The target was the histidine biosynthesis bifunctional protein HisIE, or a portion of it, with the sequence: MSSPRKLTSQDLIKWDADGLVVGVIQDSKTQQVLMVGYFSKDSLKITQDTGFVTFWSRSRKEIWVKGETSGNNFKVVDIHFDCDGDALLILVTPIGPACHTGAVTCFDGQIN

The starting binder was an antibody Fv, numbered sequentially along each chain: VH: QVQLQQPGAELVKPGASVKVSCKASGYTSNLPFIYWVKQRPGQGLEWIGRIFTVIGVINYNQKFKGKATLTVDKSSSTAYMQLSSLTSEDSAVYYCAIYIFSDKTSYDYWGQGTSVTVSS VL: DIVMTQSQKFMSTSVGDRVSVTCKASQNIDDYLAWYQQKPGQSPKALIYSTSTRYSGVPDRFTGSGSGTDFTLTISNVQSEDLAEYFCQQQDSTLNTFGAGTKLELK

A model of the two together, with the target as the first chain:
């Protein structure tokens, strides 16, 4: 499946009032959604420059590399943006479990 | 209060190697990168490469691949640049610098430089 | 490689003047442009990143402007301590190329 909405410049992003954009992290091979996180201009630049997903933590007000302690990194395959540019889709190869609980995805819970 | 300590001078022979240290202190961010710059006498600044200390990713200027090797020792907060196969063209001042991401503004601090002299 | 051109190697000025140092990129670098100051015998000091954002402690008489390929560092009310060499640097690519520098001299 081709992805015509590839991110080619940060100018395509509609940053929210806090200067952030939400990103959905998806396993590039299984297509499983692994987690959701936020990106600042700087954290997205680091993500692009290093090839490893780097988030902005709203609670800690700091940039952090996914898996910086555990080694369970997300290696970037490609970055896409949605139709109005206010969300990212980041295709990754996960290095180890995505969630700190040891689970493959952070979306193991179910709401009834 | 961020400080970068480099040795002041290194005198080395052609064909040898030298390892320049850069000890960082006075910062609390967990996402710095350290980069290196060459400056020959009377000339401008030449970017060598950088190392992202958390994930270990290194970006080199292609001109310096094979000449410079960047490493970091996290336990001692010390970055190193090794220069190999030294020639007179490697005689220069070498700066290390640290870039620190912050929630309000970033920080960019420089060491005092290490003068490397290659002489026979 | 992105080439950064500072066409003026030397610029003369007087204390109290307004001076502009220019920098041209060989391709569009959006706003990923930094400015550095280097005084004789000293290491460089970072002044501005993202074209116009001053680092903490940098006097507001230093202003950065421009976009795309054409960038300017403007120093208003020049002080004697501002007599130094100024370098631009692009931070768009993973190779962060410097310009050749512009020396600001006293008339």
């Amino acid at each position: 499946m081709s992805s015509p909405r590839k991110l080619t410049s940060q100018d395509l992003i509609k940053w929210d009032a806090d200067g952030l954009v939400v990103g959905v992290i998806q396993d590039s091979k299984t297509q499983q959604v692994l987690m959701v996180g936020y990106f600042s201009k700087d954290s997205l630049k680091i993500t692009q420059d290093t090839g490893f997903v780097t988030f902005w933590s709203r609670s800690r007000k700091e940039i952090w590399v996914k898996g910086e302690t555990s080694g369970n990194n997300f290696k970037v395959v490609d970055i896409h943006f949605d139709c109005d540019g206010d969300a990212l889709l980041i295709l990754v190869t996960p290095i180890g479990p995505a969630c700190h609980t040891g689970a493959v995805t952070c979306f193991d819970g179910q709401i009834n | 209060q961020v400080q970068l300590q480099q040795p002041g001078a290194e005198l080395v022979k052609p064909g040898a190697s030298v390892k320049v240290s850069c000890k960082a202190s006075g910062y609390t961010s967990n996402l710095p990168f350290i980069y290196w710059v060459k400056q020959r006498p009377g000339q401008g600044l030449e970017w060598i490469g950088r190392i992202f200390t958390v994930i270990g990713v290194i970006n080199y200027n292609q001109k310096f691949k094979g000449k410079a090797t960047l490493t970091v020792d996290k336990s001692s907060s010390t970055a190193y640049m090794q220069l190999s196969s030294l020639t007179s063209e490697d005689s220069a001042v070498y700066y290390c610098a640290i870039y620190i991401f912050s929630d309000k503004t970033s920080y960019d601090y420089w060491g005092q430089g290490t003068s490397v002299t290659v002489s026979s | 490689d992105i080439v950064m051109t500072q066409s003026q190697k030397f610029m003369s000025t007087s204390v109290g003047d307004r001076v502009s140092v220019t920098c041209k990129a060989s391709q569009n670098i959006d706003d990923y442009l930094a400015w550095y100051q280097q005084k004789p015998g000293q290491s460089p000091k970072a002044l501005i990143y993202s074209t116009s954002t001053r680092y903490s402690g940098v006097p507001d008489r230093f202003t950065g402007s421009g976009s795309g390929t054409d960038f300017t560092l403007t120093i208003s009310n020049v002080q004697s301590e501002d007599l130094a060499e100024y370098f631009c640097q692009q931070q768009d690519s993973t190779l962060n190329t410097f310009g050749a520098g512009t020396k600001l001299e006293l008339k």

The site centred on a target helix carrying K41, D42, K45, I46, D49 and T50. Beside it lay the target's F52, W56 and a stretch from K61 to E68, all approached by VH, while VL faced the helical lysines and the region around D11. All structures and binding effects described here were computed and await experimental confirmation.

## Design 1: VL 92

The first mutation, D to Y at position 92 in CDR-L3, raised predicted affinity. The tyrosine kept the backbone hydrogen bond to target K45 and added one to the backbone of target T8. Its longer reach probably let it engage this neighbouring loop, and the variant became the working design.

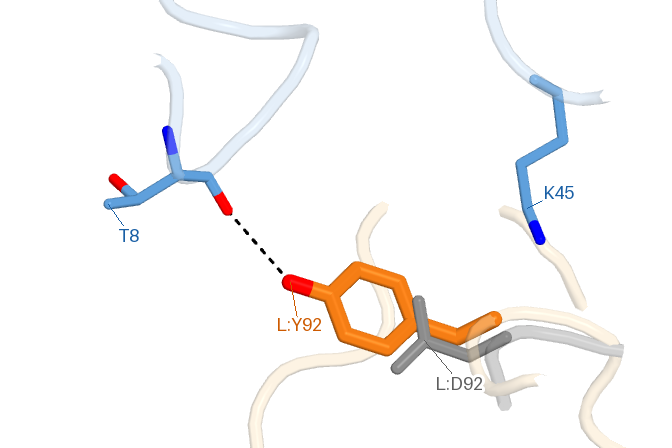
VL D to Y at position 92 near target T8 and K45, with the old side chain gray, the new one orange and target residues blue. These views use one predicted model apiece and draw its polar contacts as dashes; the text counts only contacts that most of the models share.

## Design 2: CDR-H2 and two VL positions

This design combined F to Y at position 52 and I to F at 55 in VH with Y to T at 32 and Y back to D at 92 in VL. Predicted affinity fell sharply, and no reliable complex was obtained. The VH residues had rested against target T50 and, for I55, target F52; VL Y32 had hydrogen bonded to target Q10 and lain along K41 and K45. With so much disturbed, no single mutation could be blamed.

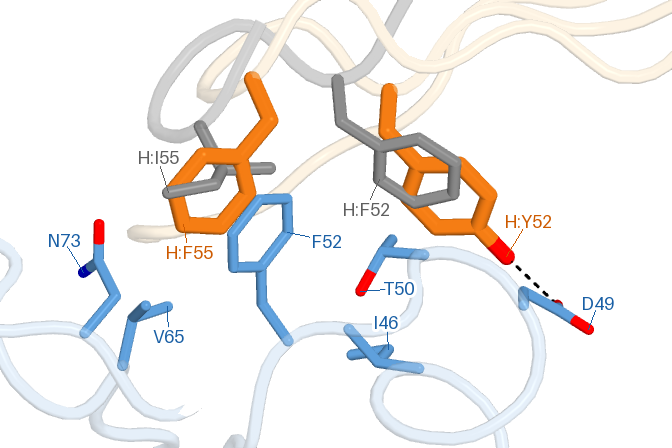
VH F to Y at position 52 and I to F at 55, with target I46, T50, F52 and V65.

## Design 3: VL 31

Changing D to Y at position 31 in CDR-L1 caused a large fall in predicted affinity. The aspartate had formed a salt bridge with target K41, and the variant could not be placed with confidence. Loss of the charge pair, perhaps compounded by the ring's bulk, was the likely cause.

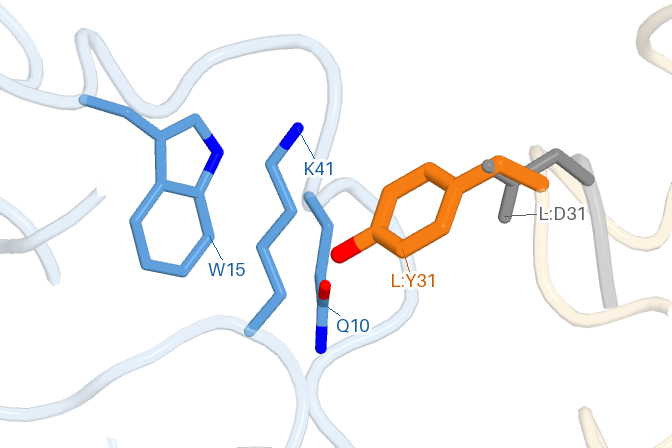
VL D to Y at position 31, with target Q10, W15 and K41.

## Design 4: VL 28

Predicted affinity hardly moved with N to P at position 28 in CDR-L1. Neither residue made lasting contact with the target, and the loop apparently tolerated proline's rigidity. The mutation was not kept.

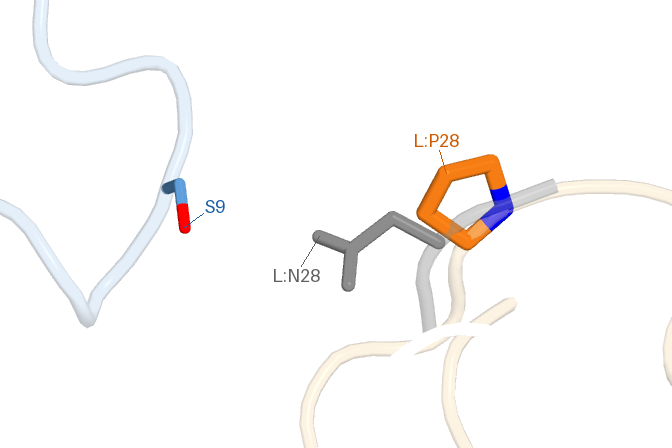
VL N to P at position 28, with target S9.

## Design 5: VH 50 and 101, VL 32

R to Y at position 50 and F to A at 101 in VH, together with Y to F at 32 in VL, lowered predicted affinity steeply and left the binding mode uncertain. They removed the charge paired with target D49, the ring lying against target D42, I46 and I63, and the hydroxyl that presumably bonded to target Q10. Any of these losses could have contributed.

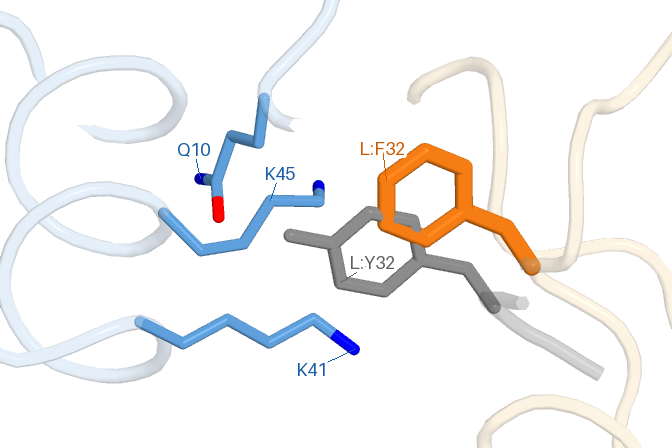
VL Y to F at position 32, laid onto the earlier design's pose, with target Q10, K41 and K45.

## Design 6: CDR-H2 and CDR-H3

With I to F at position 55, S to K at 102, D to G at 103 and S to Q at 106, all in VH, predicted affinity rose. Where I55 had met target T50 and F52, the larger F55 spread across F52, V65, G67 and N73. In CDR-H3, K102 came near target E62, G103 gave up contact with W56 for a backbone hydrogen bond to E62, and Q106 hydrogen bonded to D42, which serine had only grazed.

Broader nonpolar coverage and a less acidic loop plausibly suited this surface, although VH R50 lost its salt bridge to target D49. All four mutations entered the working design, their separate contributions unresolved.

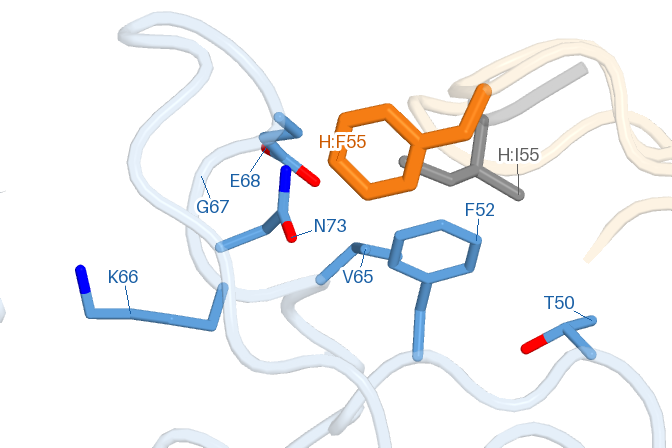
VH I to F at position 55, with target T50, F52, V65, G67 and N73.

## Design 7: VH 31 and 104

L to A at position 31 and K to R at 104 in VH increased predicted affinity, and both were retained. Alanine only brushed target I46, I63 and V65, whereas leucine had sat against the latter two. Arginine, like lysine, lay against target W56 and bonded to the backbone of D18. Elsewhere, VH R50 regained its salt bridge and VH N30 bonded to the backbone of target I63, so the benefit may have come from a small resettling of the interface.

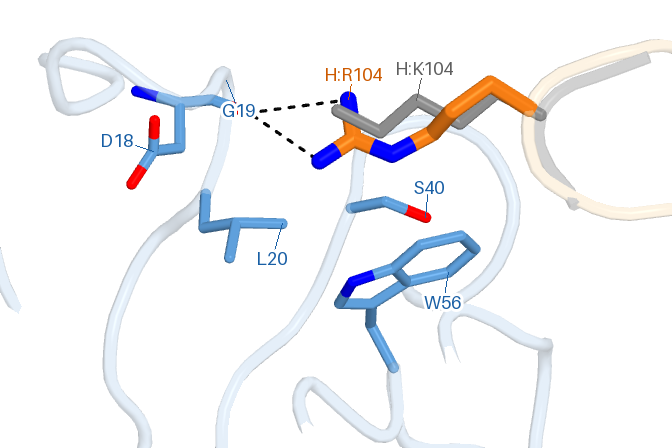
VH K to R at position 104, with target D18, L20 and W56.

## Design 8: position 30 in both chains

Pairing N to G at position 30 in VH with D to N at 30 in VL produced a marked fall in predicted affinity. Glycine lost the hydrogen bond to the backbone of target I63. The VL asparagine removed a like-charge approach to target D11, but gave up hydrogen bonds to S9 and the Q10 backbone, resting against T8 instead. The combined losses may have outweighed new VH bonds to target E62 and I63.

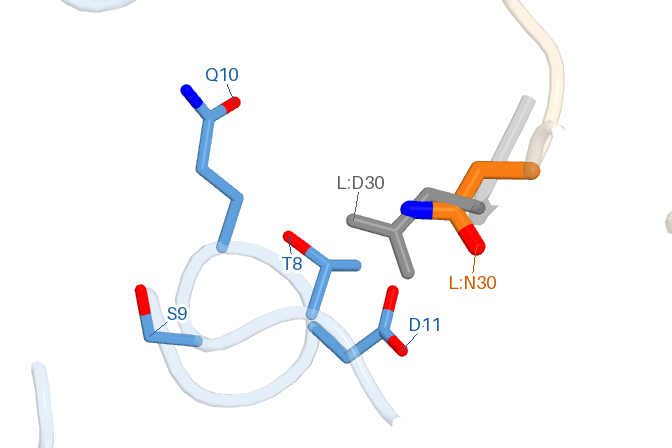
VL D to N at position 30, with target T8, S9, Q10 and D11.

## Design 9: VH 101

F to Y at position 101 in CDR-H3 left predicted affinity essentially unchanged. Both rings contacted target D42, I46 and I63, and the added hydroxyl found no evident partner. The working design kept phenylalanine.

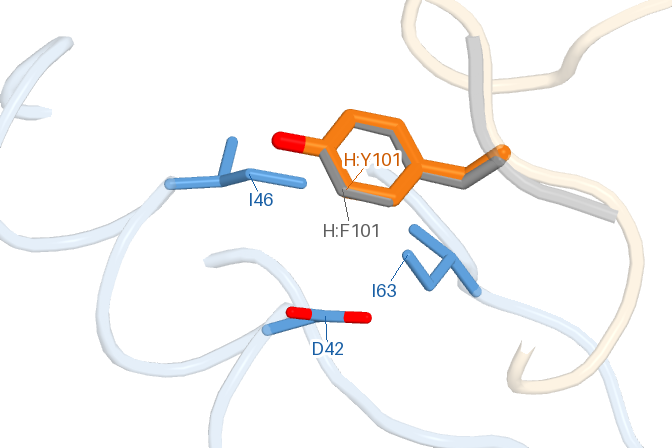
VH F to Y at position 101, with target D42, I46 and I63.

## Design 10: VH 101 and 104, VL 30

Predicted affinity dropped substantially after F to R at position 101 and R to L at 104 in VH, with D to T at 30 in VL. R101 formed a salt bridge with target D42 but abandoned I46 and I63. VH L104 and VL T30 made no stable target contacts, and the binder shifted. The new charge pair apparently could not replace the lost nonpolar contacts and hydrogen bonds.

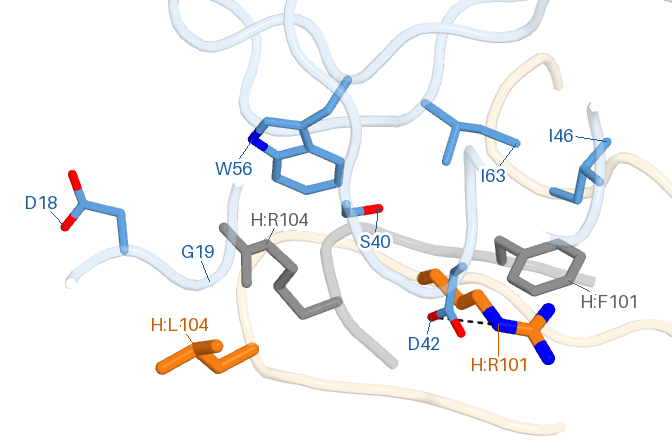
VH F to R at position 101 and R to L at 104, with target D18, D42, I46, W56 and I63.

## Design 11: VH 101 and VL 30

When F to Y at position 101 in VH accompanied D to N at 30 in VL, predicted affinity fell. Tyrosine preserved the ring's contacts, while asparagine lost the bonds to target S9 and Q10 and only skimmed S9 and D11. Since the tyrosine alone had been neutral, the cost in this background probably came from the asparagine or the combination.

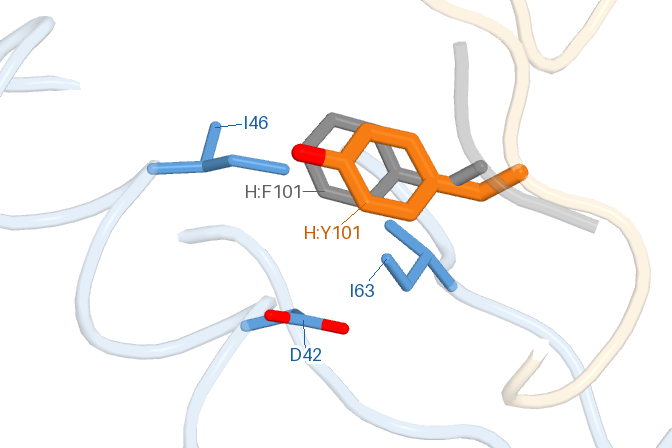
VH F to Y at position 101, with target D42, I46 and I63.

## Design 12: VH 32 and 101, VL 51

P to A at position 32 and F to Y at 101 in VH, plus T to A at 51 in VL, gave a rise in predicted affinity. Neither alanine position contacted the target steadily before or after. Y101 stayed against target D42 and I46 but left I63, which VH A31 now met more closely, while VH N30 moved its hydrogen bond from I63 to E68. Removing proline may have relaxed CDR-H1, though the contacts did not clearly explain the gain. This became the working design.

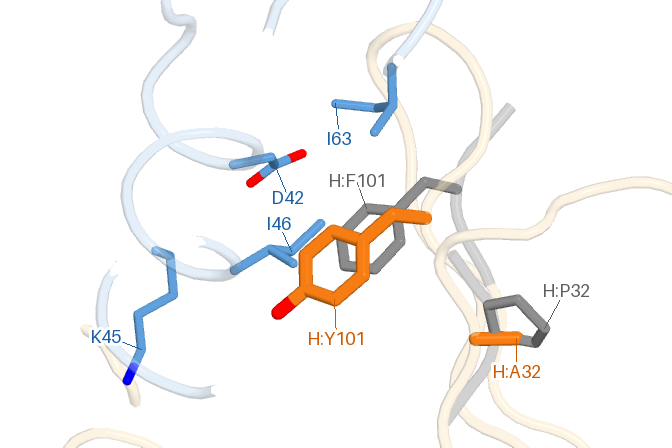
VH P to A at position 32 and F to Y at 101, with target D42, I46 and I63.

## Design 13: VL 30

On its own, D to N at position 30 in VL made little difference to predicted affinity and was not adopted. The hydrogen bond to target S9 disappeared, but so did the like-charge pairing with D11, and the two may have cancelled. The aspartate here already lacked its bond to target Q10, which might explain why replacing it cost less than in design 11.

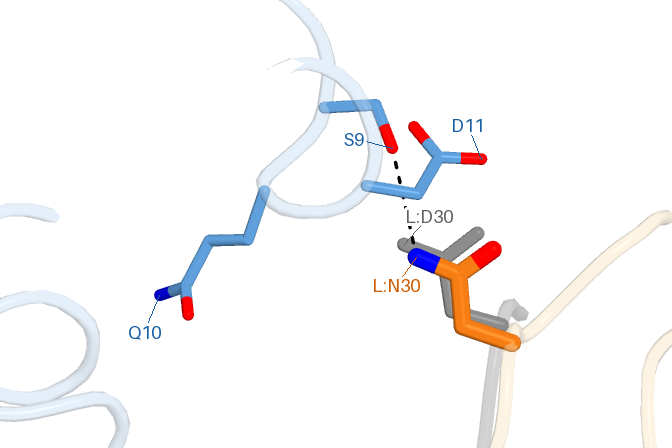
VL D to N at position 30, with target S9, Q10 and D11.

## Design 14: VH 30

Predicted affinity held steady with N to V at position 30 in CDR-H1. Valine could not hydrogen bond to target E68, but stayed against it and also reached V65, apparently an even exchange. Asparagine remained in the working design.

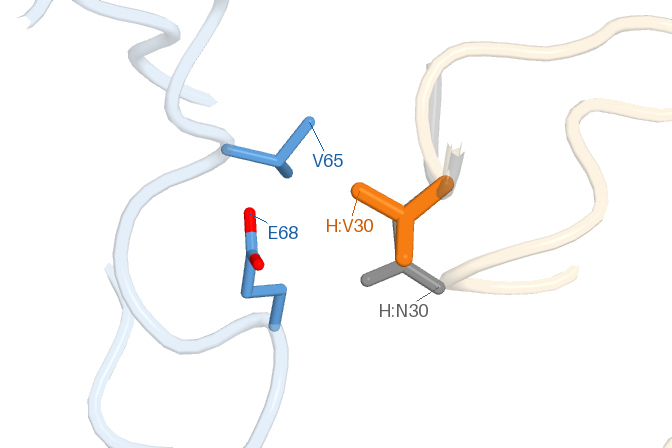
VH N to V at position 30, with target V65 and E68.

## Design 15: VH 101 and 104, VL 31

Y to H at position 101 and R to P at 104 in VH, with D to N at 31 in VL, reduced predicted affinity. Histidine contacted target D42, I46 and I63, much as phenylalanine had. Proline stayed against target W56 but could not bond to the D18 backbone, and asparagine kept only a glancing contact with K41. These lost polar interactions were the likelier causes.

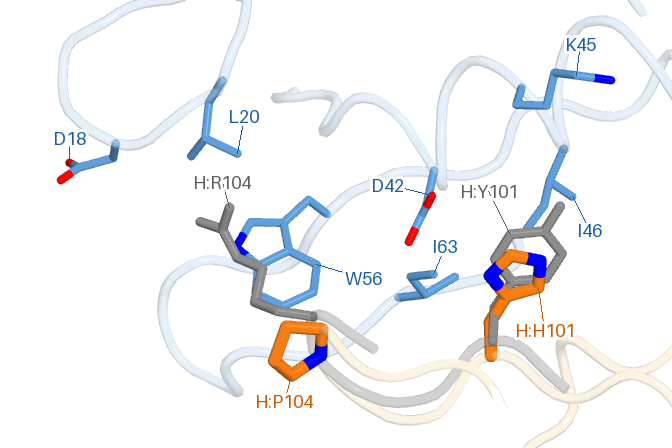
VH Y to H at position 101 and R to P at 104, with target D18, D42, I46, W56 and I63.

## Design 16: VH 54 and 105

V to K at position 54 and T to K at 105 in VH had no clear effect on predicted affinity, and neither was kept. K54 replaced valine's contact with target E68 by a hydrogen bond to its backbone, while K105 lost threonine's faint contact with D42. Neither lysine formed a salt bridge, suggesting that positive charge near acidic residues was not enough.

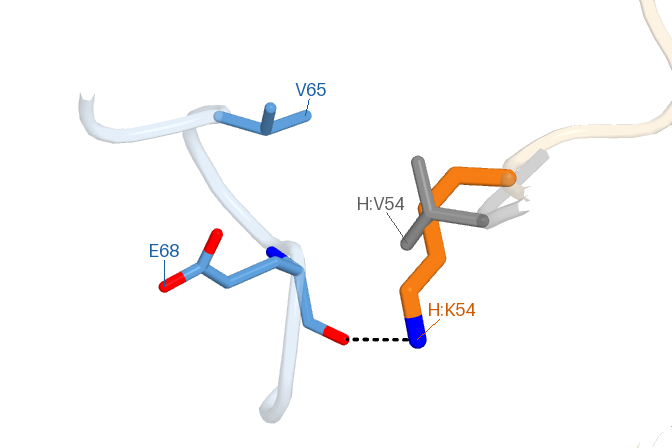
VH V to K at position 54, with target V65 and E68.

## The resulting interface

Design 12 was the best overall, with a confidently modelled interface and far higher predicted affinity than the start. It carried VH A31, A32, F55, Y101, K102, G103, R104 and Q106, and VL A51 and Y92.

Its sequence was: VH: QVQLQQPGAELVKPGASVKVSCKASGYTSNAAFIYWVKQRPGQGLEWIGRIFTVFGVINYNQKFKGKATLTVDKSSSTAYMQLSSLTSEDSAVYYCAIYIYKGRTQYDYWGQGTSVTVSS VL: DIVMTQSQKFMSTSVGDRVSVTCKASQNIDDYLAWYQQKPGQSPKALIYSASTRYSGVPDRFTGSGSGTDFTLTISNVQSEDLAEYFCQQQYSTLNTFGAGTKLELK

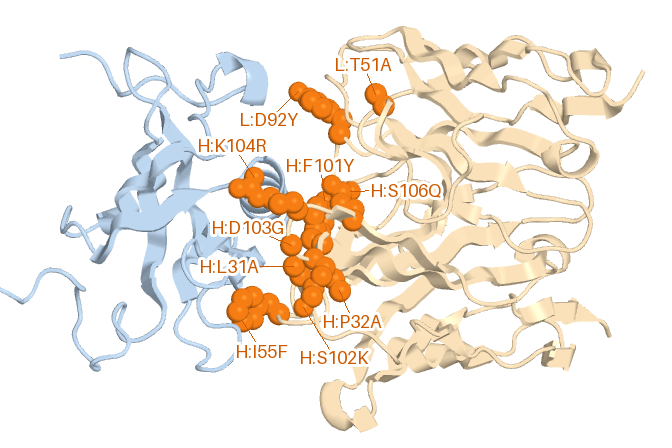
The final complex, with the target pale blue, the binder pale orange and side chains differing from the start as orange spheres.

The predictions favored an aromatic centre bordered by well-placed polar groups. In VH, F52 and F55 together covered the target's I46, T50, F52 and V65, and either phenylalanine or tyrosine served at 101, against target D42 and I46. Around them, VH R50 paired with target D49, K102 and the G103 backbone engaged E62, Q106 bonded to D42, and a long basic residue at 104 spanned W56 and the D18 backbone.

In VL, the clearest preferences were aspartate at 31, opposite target K41, and tyrosine at 92, although its bond to target T8 did not persist in the final model. VL Y32 lay along target K41 and K45, and the backbones of VL 91 and 92 held K45.

The predictions disfavored replacing VL D31 with tyrosine. They also disfavored combinations that removed the ring at VH 101, the basic residue at VH 104 or the tyrosine at VL 32, though these changes were never isolated. Neutralizing VL D30 or adding lysines at VH 54 and 105 brought no predicted benefit, so charge appeared most useful where it reached a specific partner.